User: The target is an AHH domain-containing protein from Xanthomonadaceae.

Target sequence: MPNYRTLFQDHHSIEQQTLKNSELLDELQRAGKFDIHAPENRLFLPANPAFAQTMGITPHSGGPLGAYQYGLLDRLEDVYASRDGQAMLEGDPAAMDRVVQRVEQLRDTVKVGLINGDLNTNTPIGLTPAQTSQRVQDFFRDIPTYQQTHAQQIEALKGFTGVVIPPQV

Starting minibinder sequence: NKEKKKRIKELMKQLRKLKEERKKEGNDEEVEDIEEVIEFAEDLLEKYPGNEFILDLIIKVLEAFIKYLKQ

In silico complex, binder last:
């Protein structure tokens, strides 16, 4: 994996803070089925201020929006509470495989949201923090519809890692 | 698809020309930046041949980076 240190910064699509607060991810990690540092969980976002200014976007910096963290946790709790999540905890290996697929689908849905500008990691130019938090909340609330609407794009970019230039809002 | 690949070849040619110019100027930092972006594009073309969404991503990155270098 190339290292894009000069102009970009590594962003974990399922963030490291999420790992600490999700019993589901903790179970998958203990089973060797989840690695938060895997290339497939990472994107590279513009972080150099002069470069970002050229493109009219906010440089990536600092921690995630709270709404982003809570939205991820809520969707992971949906999986944990599901029939497959509970069957996995009881030792069903086929259920665990299906849970892994749902987590990977969430990861890839988040990446597509970032690529399309439908999801934000920070406050874009032209919006307030409150407006941005509302957009992020709506994205995670509406994920089942988003996954249906963008199914082809999500499949085509499954496991994608690389540079992303978020569109202006 | 053919037009997007042609566009990428044109943008890569521009980047390689800029790389040589910055190398003559002794600007090692920009040479490294250009090499990283070229490597990004080549790696993605190899991994995802013919993927229209990936071609669009590459074009956007190359155009943004060339704009940045020419300011």
């Amino acid at each position: 994996m190339p290292n894009y240190r000069t102009l970009f910064q590594d962003h974990h699509s399922i963030e490291q803070q999420t790992l600490k607060n999700s019993e589901l991810l903790d179970e998958l990690q203990r089973a060797g089925k989840f690695d938060i540092h895997a290339p497939e969980n990472r994107l590279f976002l513009p972080a150099n201020p002069a470069f970002a200014q050229t493109m009219g976007i906010t440089p990536h910096s600092g921690g995630p929006l709270g709404a982003y963290q809570y939205g991820l946790l809520d969707r992971l709790e949906d999986v944990y509470a599901s029939r497959d999540g509970q069957a996995m905890l009881e030792g069903d290996p086929a259920a665990m495989d299906r849970v892994v697929q749902r987590v990977e689908q969430l990861r890839d849905t988040v990446k597509v949201g970032l690529i399309n500008g439908d999801l934000n990691t920070n406050t874009p130019i032209g919006l307030t923090p409150a407006q941005t938090s509302q957009r992020v909340q709506d994205f995670f609330r509406d994920i089942p519809t988003y996954q249906q609407t963008h199914a082809q794009q999500i499949e085509a970019l499954k496991g994608f890692t690389g540079v992303v230039i978020p569109p202006q809002v | 698809n053919k037009e997007k690949k042609k566009r990428i070849k044109e943008l890569m040619k521009q980047l390689r020309k800029l790389k040589e110019e910055r190398k003559k100027e002794g600007n090692d930092e920009e040479v490294e930046d250009i090499e990283e972006v070229i490597e990004f594009a080549e790696d993605l073309l190899e991994k995802y041949p013919g993927n229209e969404f990936i071609l669009d991503l590459i074009i956007k990155v190359l155009e943004a980076f060339i704009k940045y270098l020419k300011q």

Expert: All structures and binding effects discussed here come from predictions, not measurements.

User: Tell me plainly whether asparagine in place of the binder's Asp33 helps or harms binding.

Expert: Neither, really, as predicted. Asp33 hydrogen-bonds to target Thr6, while asparagine only grazes target Leu7. That bond seems to matter little in the starting design, which remains the parent.

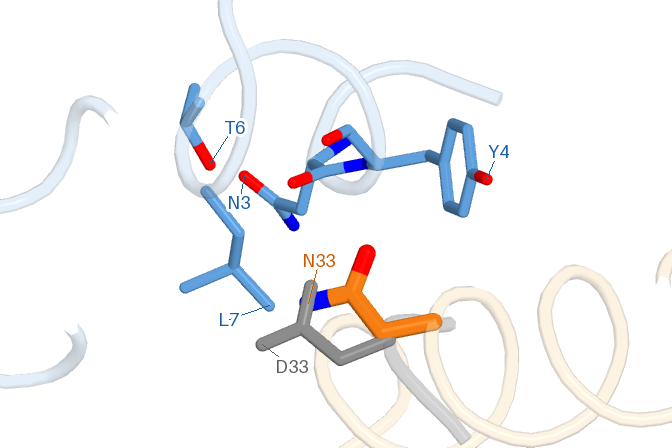
Asparagine (orange) in place of binder Asp33 (gray), with target Tyr4, Thr6 and Leu7 in blue. These views use one predicted model apiece and draw its polar contacts as dashes; the text follows the consensus of the predictions, so the two can differ.

User: What happens when the binder carries glutamine in place of Glu36?

Expert: Predicted binding stays level. Both side chains rest against target Tyr4, so the charge looks dispensable. Binder Phe53 also picks up target Gln152, but the change is not kept.

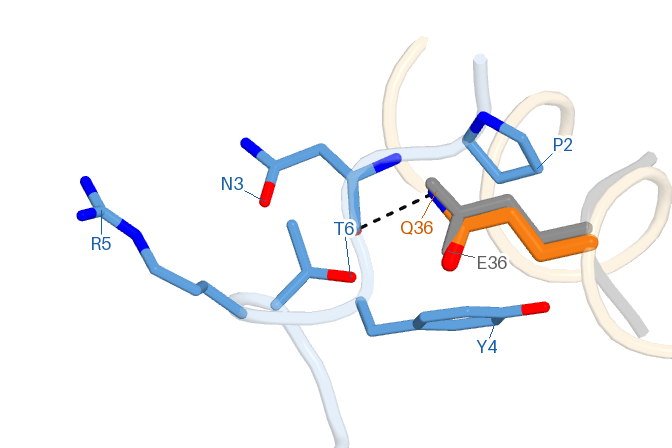
Glutamine in place of binder Glu36, with target Asn3, Tyr4 and Arg5.

User: Can you tell me whether histidine in place of Glu36 improves or worsens binding?

Expert: Neither; it looks neutral in the model. Histidine keeps the contact with target Tyr4 and adds a hydrogen bond to the backbone of target Asn3, without evident benefit. The parent keeps Glu36.

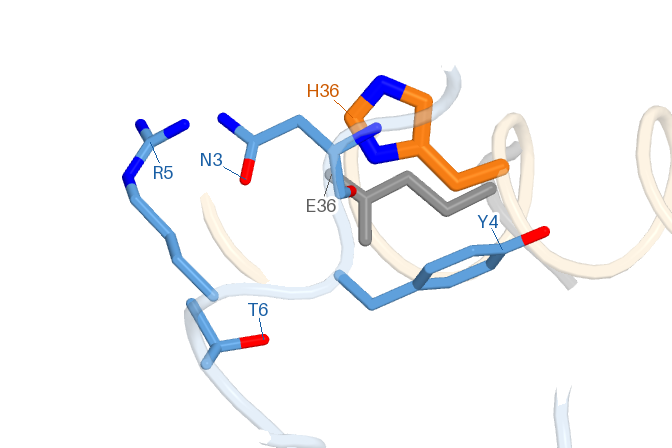
Histidine in place of binder Glu36, with target Asn3 and Tyr4.

User: Suppose the binder has isoleucine in place of Glu39. What happens?

Expert: Little difference is expected. Glu39, in the binder's second helix, has no lasting contact with the target. Isoleucine reaches target Pro2, apparently too little to matter, so the parent stands.

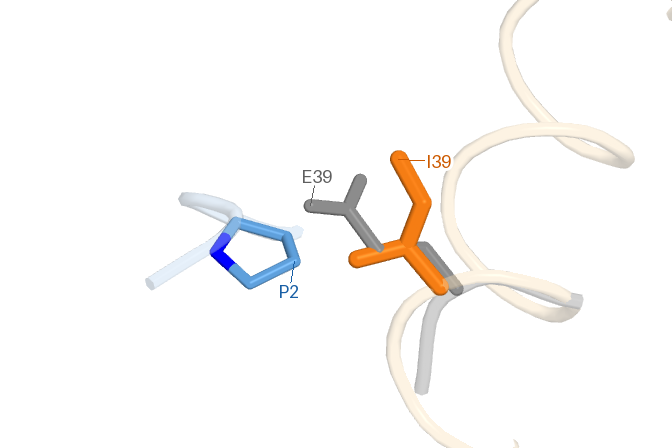
Isoleucine in place of binder Glu39, with target Pro2.

User: Does aspartate in place of Glu39 reduce the predicted affinity?

Expert: No, it leaves the prediction as is. Neither acid engages the target steadily, and although binder Glu36 now touches target Asn3, the change is dropped.

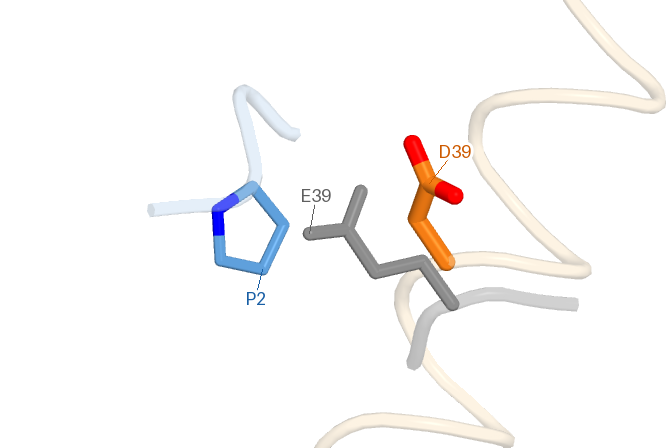
Aspartate in place of binder Glu39, with target Pro2.

User: Does aspartate in place of the binder's Tyr68 help or harm?

Expert: It harms predicted binding, so Tyr68 stays. From the binder's third helix, its ring lies against target Leu7, Ala50 and Phe51. A short, charged side chain probably suits that nonpolar patch poorly, but the mutant's placement is too uncertain to read its contacts.

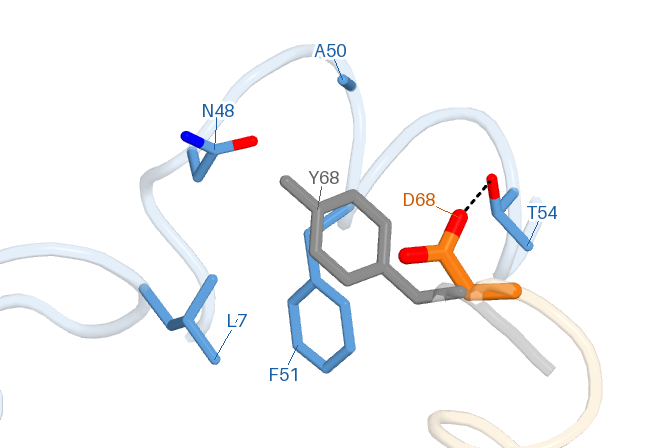
Aspartate in place of binder Tyr68, with target Leu7, Ala50 and Phe51.

User: What happens when the binder carries lysine in place of Phe40?

Expert: Modelled binding holds level, and the parent stands. Phe40 meets target Tyr4 and Val163, whereas lysine finds no steady partner. New contacts from binder Val61 to target Val164 and binder Ala64 to target Ile165 may offset the loss.

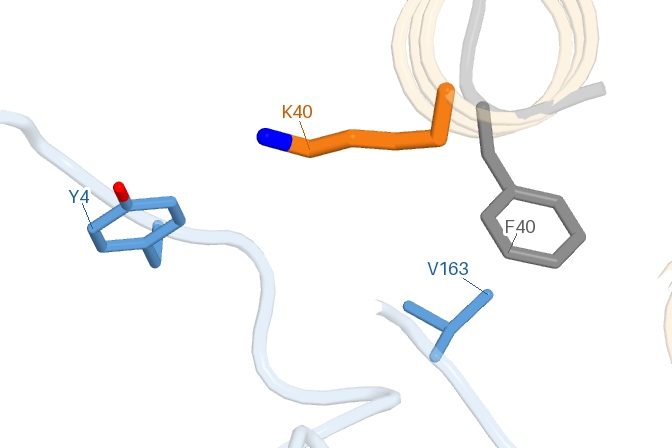
Lysine in place of binder Phe40, with target Tyr4 and Val163.

User: Does isoleucine in place of the binder's Phe65 improve or worsen binding?

Expert: It improves predicted binding, and this mutant becomes the parent. Phenylalanine touches target Leu7, while isoleucine settles against target Phe8 and Phe51. The smaller, branched side chain seems to fit those rings better.

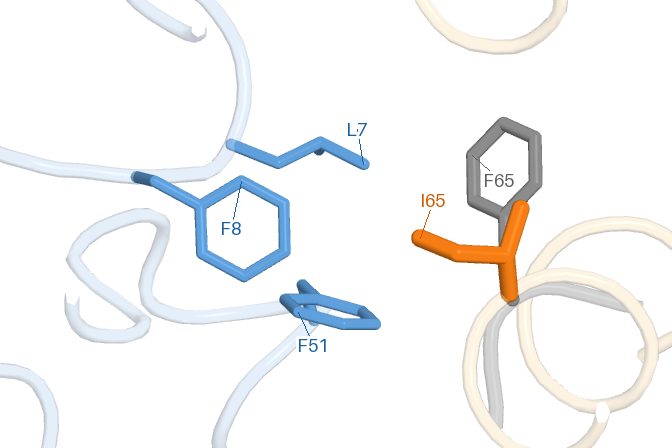
Isoleucine in place of binder Phe65, with target Leu7, Phe8 and Phe51.

User: Suppose valine goes in place of that Ile65. What follows?

Expert: Binding is expected to weaken. Valine, one carbon smaller, still touches target Phe51 but loses target Phe8, suggesting that the site needs reach as well as branching. Ile65 stays.

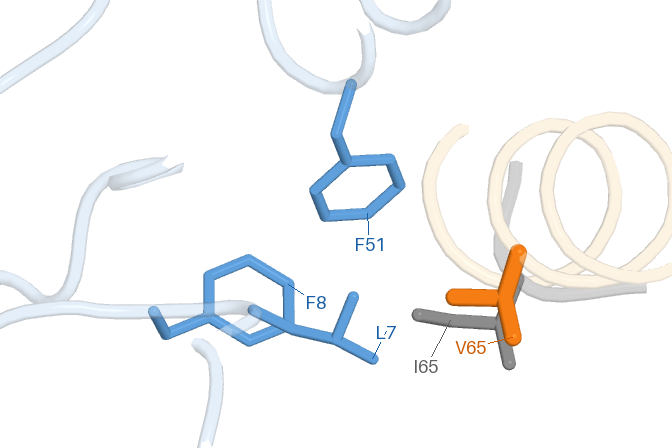
Valine in place of binder Ile65, with target Phe8 and Phe51.

User: Does arginine in place of Lys60 reduce the binder's predicted affinity?

Expert: No, it is predicted to raise it, making this the new parent. Lysine lies along target Ile165 and hydrogen-bonds to its backbone. Arginine does the same, but also bonds to the backbone of target Pro166 and touches target Pro167. Its broad guanidinium group probably bridges neighboring carbonyls more readily. Elsewhere, binder Asp33 and Glu36 gain bonds to the backbone of target Leu7 and Asn3, respectively.

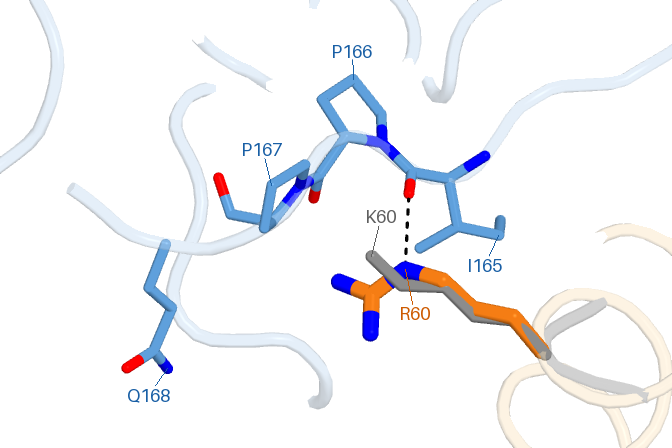
Arginine in place of binder Lys60, with target Ile165, Pro166 and Pro167.

User: On this parent, does asparagine in place of Asp33 help or harm?

Expert: It harms predicted binding greatly. Binder Asp33 now hydrogen-bonds to the backbone of target Arg5, Thr6 and Leu7, and to the Thr6 side chain. Asparagine merely rests against Leu7, the binder shifts, and its Val37 and Phe40 lose target Tyr4 and Phe160. A carboxylate is well suited to accepting bonds from a run of backbone NH groups, which may explain why a once neutral change is costly with this network in place. Asp33 stays.

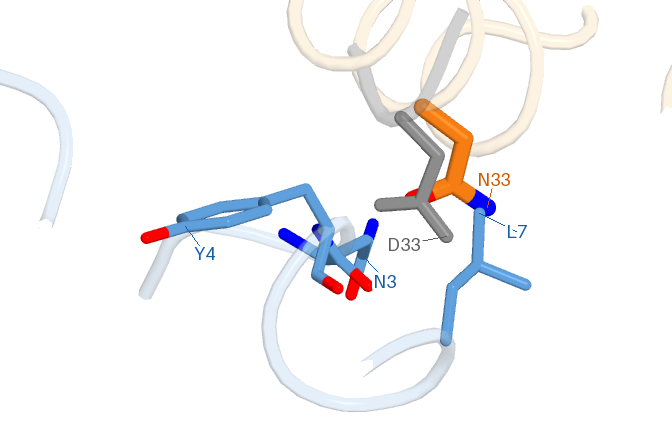
Asparagine in place of binder Asp33, with the parent overlaid on the mutant's pose beside target Asn3, Tyr4 and Leu7.

User: What happens when the binder carries valine in place of Ile54?

Expert: Computed binding stays level. Isoleucine touches target Leu157 and Phe160, valine only Phe160. Binder Asp33 also loses some contacts, while binder Tyr48 gains target Phe160, perhaps compensating. The parent is unchanged.

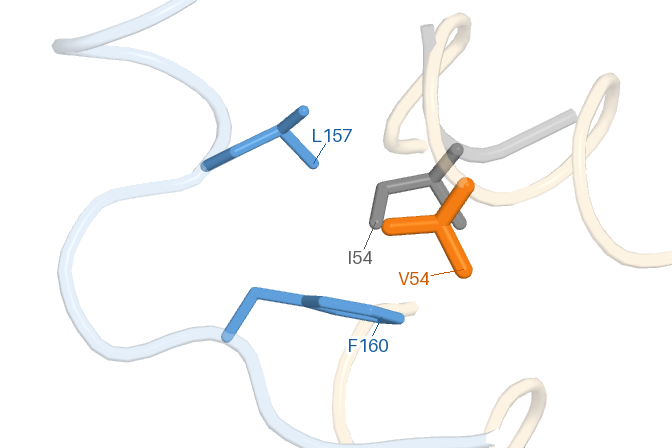
Valine in place of binder Ile54, with target Leu157 and Phe160.

User: Can you tell me whether glutamine in place of Arg60 improves or worsens binding?

Expert: It worsens it sharply in the model, so Arg60 stays. Arginine's hold on target Ile165 through Pro167 gives way to a hydrogen bond with the backbone of target Met55. The binder moves, and its Asp33 network frays. Glutamine, shorter and uncharged, seems unable to secure the same stretch.

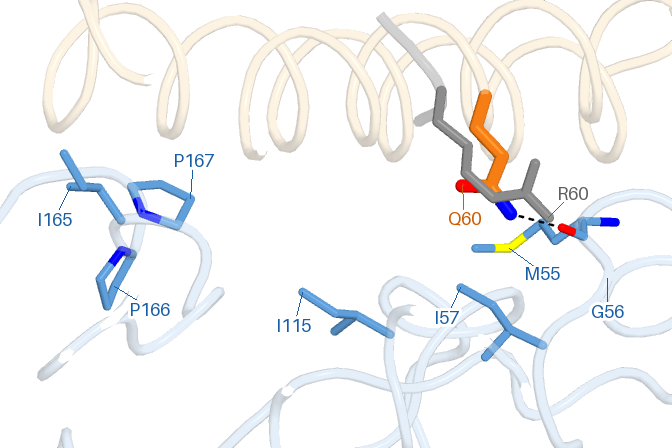
Glutamine in place of binder Arg60, with target Met55, Ile165, Pro166 and Pro167.

User: Suppose the binder has aspartate in place of Asn51. What happens?

Expert: Binding is predicted to weaken, and the change is dropped. From a binder loop, Asn51 hydrogen-bonds to the backbone of target Ala156, which aspartate only brushes. The amide probably donates to a carbonyl there, something a carboxylate cannot do.

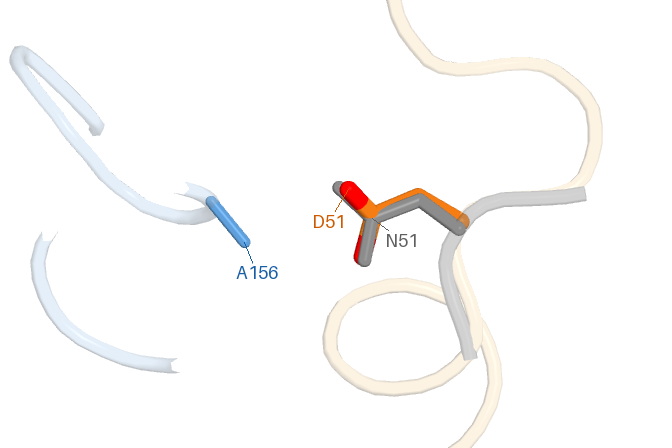
Aspartate in place of binder Asn51, with target Ala156.

User: Does arginine in place of Leu57 reduce the binder's predicted affinity?

Expert: Yes, the predicted drop is large. Leucine nestles against target Ile115 and Phe160, while arginine scarcely reaches Ile115. The binder repositions, and its Asp33 and Glu36 lose contacts near the target's N-terminus. A long, charged side chain likely fits this hydrophobic spot badly, and Leu57 stays.

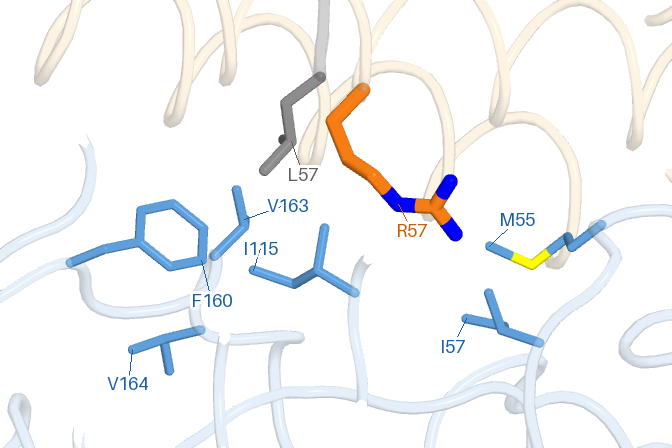
Arginine in place of binder Leu57, with target Ile115, Phe160 and Val163.

User: Tell me plainly whether serine in place of Arg60 helps or harms.

Expert: It harms predicted binding severely. Serine gives up target Ile165 through Pro167 and only skims target Met55. The binder settles differently, making new contacts, including a bond from its Lys47 to target Thr161, but losing part of its Asp33 network. As with glutamine, lost length and charge are plausible causes. The parent stands.

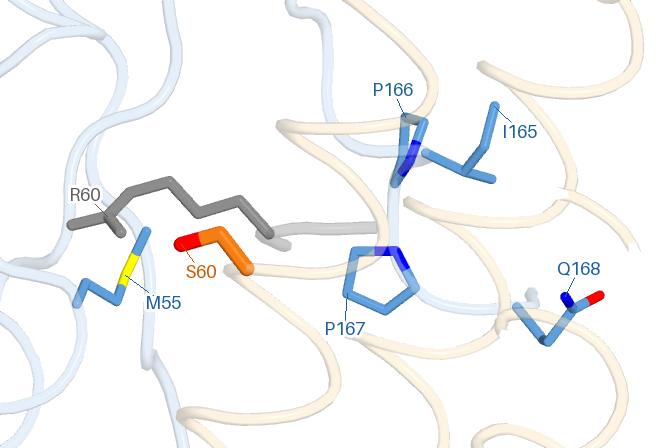
Serine in place of binder Arg60, with target Met55, Ile165 and Pro166.

User: What happens when the binder carries histidine in place of Phe40?

Expert: Predicted binding improves, and this mutant becomes the parent. Phe40 by now lies against target Phe160, Gly162 and Val163. Histidine instead touches target Pro2 and hydrogen-bonds to the backbone of target Thr161. A ring that can both pack and hydrogen-bond may offer what phenylalanine and lysine do not. Other contacts move too: binder Glu29 gains target Arg5 and binder Leu57 gains target Leu157, while binder Asp33 and Glu36 give some up.

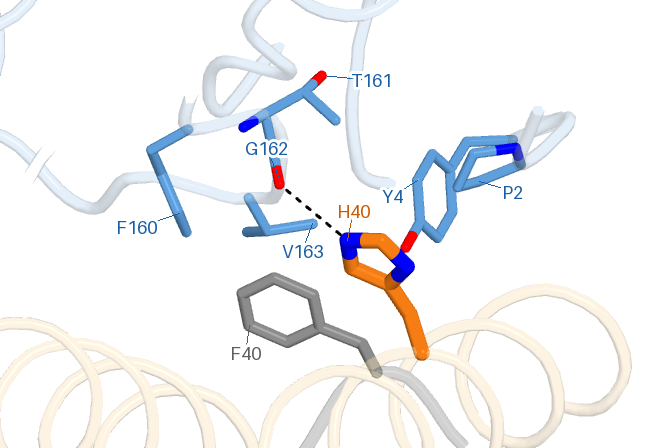
Histidine in place of binder Phe40, with target Pro2, Phe160, Thr161 and Val163.

User: On this parent, does valine in place of Ile54 improve or worsen binding?

Expert: Neither; the prediction is again neutral. Valine keeps target Phe160 and loses target Leu157, as binder Tyr48 again picks up Phe160. The extra carbon seems optional, though the parent retains Ile54.

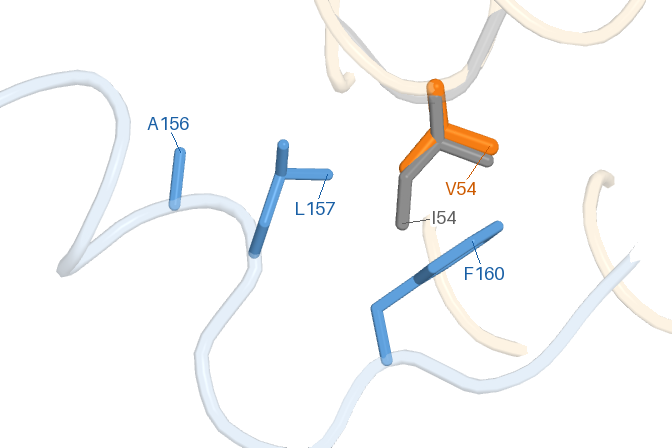
Valine in place of binder Ile54, with target Ala156, Leu157 and Phe160.

User: Suppose the binder has phenylalanine in place of Tyr68. What happens?

Expert: Little difference is predicted, and Tyr68 stays. Phenylalanine loses target Leu7 but still covers target Ala50, Phe51 and Thr54. Set beside the aspartate mutant, this suggests that the ring matters more than the hydroxyl.

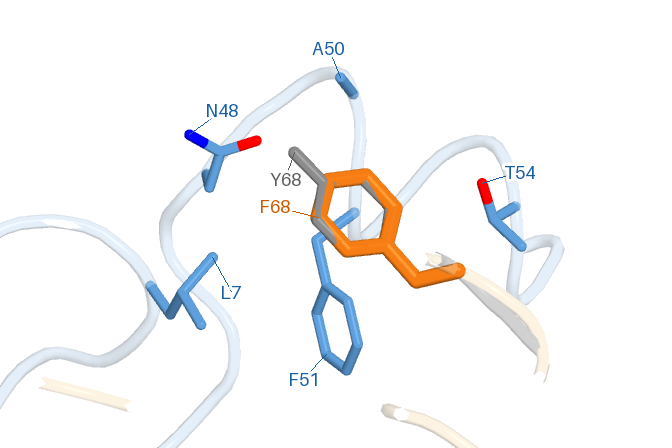
Phenylalanine in place of binder Tyr68, with target Leu7, Ala50, Phe51 and Thr54.

User: Which design comes out best overall?

Expert: The one with isoleucine in place of Phe65, arginine in place of Lys60 and histidine in place of Phe40. It is predicted to bind far better than the starting design, with a confidently modelled interface.

Final sequence: NKEKKKRIKELMKQLRKLKEERKKEGNDEEVEDIEEVIEHAEDLLEKYPGNEFILDLIIRVLEAIIKYLKQ

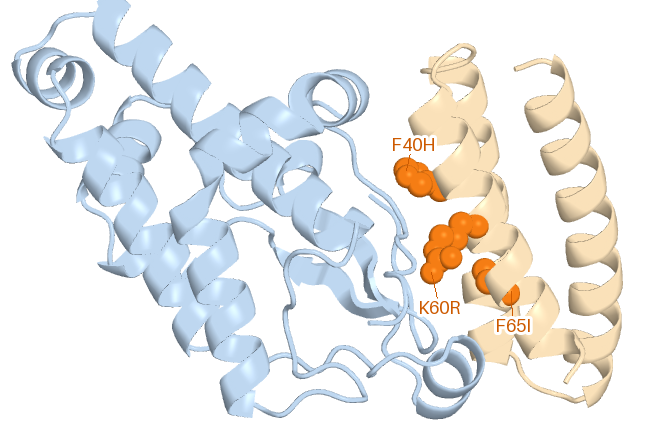
The final complex, with the target in pale blue, the binder in pale orange and the changed side chains as orange spheres.

User: What does this target want from a binder?

Expert: The predictions favor a nonpolar face held by hydrogen bonds to the target's backbone. On that face, binder Phe53, Ile54 and Leu57 cover the patch around target Leu157 and Phe160, with valine tolerated at 54. Isoleucine at 65 fits target Phe8 and Phe51, and tyrosine or phenylalanine at 68 covers target Ala50 and Phe51.

For the backbone bonds, they favor aspartate at binder position 33 facing target Arg5 through Leu7, histidine at 40 facing target Thr161, asparagine at 51 facing target Ala156, and arginine at 60 facing target Ile165 and Pro166. Binder positions 36 and 39 tolerate the changes tried.

They argue against arginine at 57 or aspartate at 68, which bring charge to nonpolar patches, against shorter, neutral side chains at 60, and against valine or phenylalanine at 65. They also discourage exchanging acid and amide at 51, or at 33 once its backbone network has formed.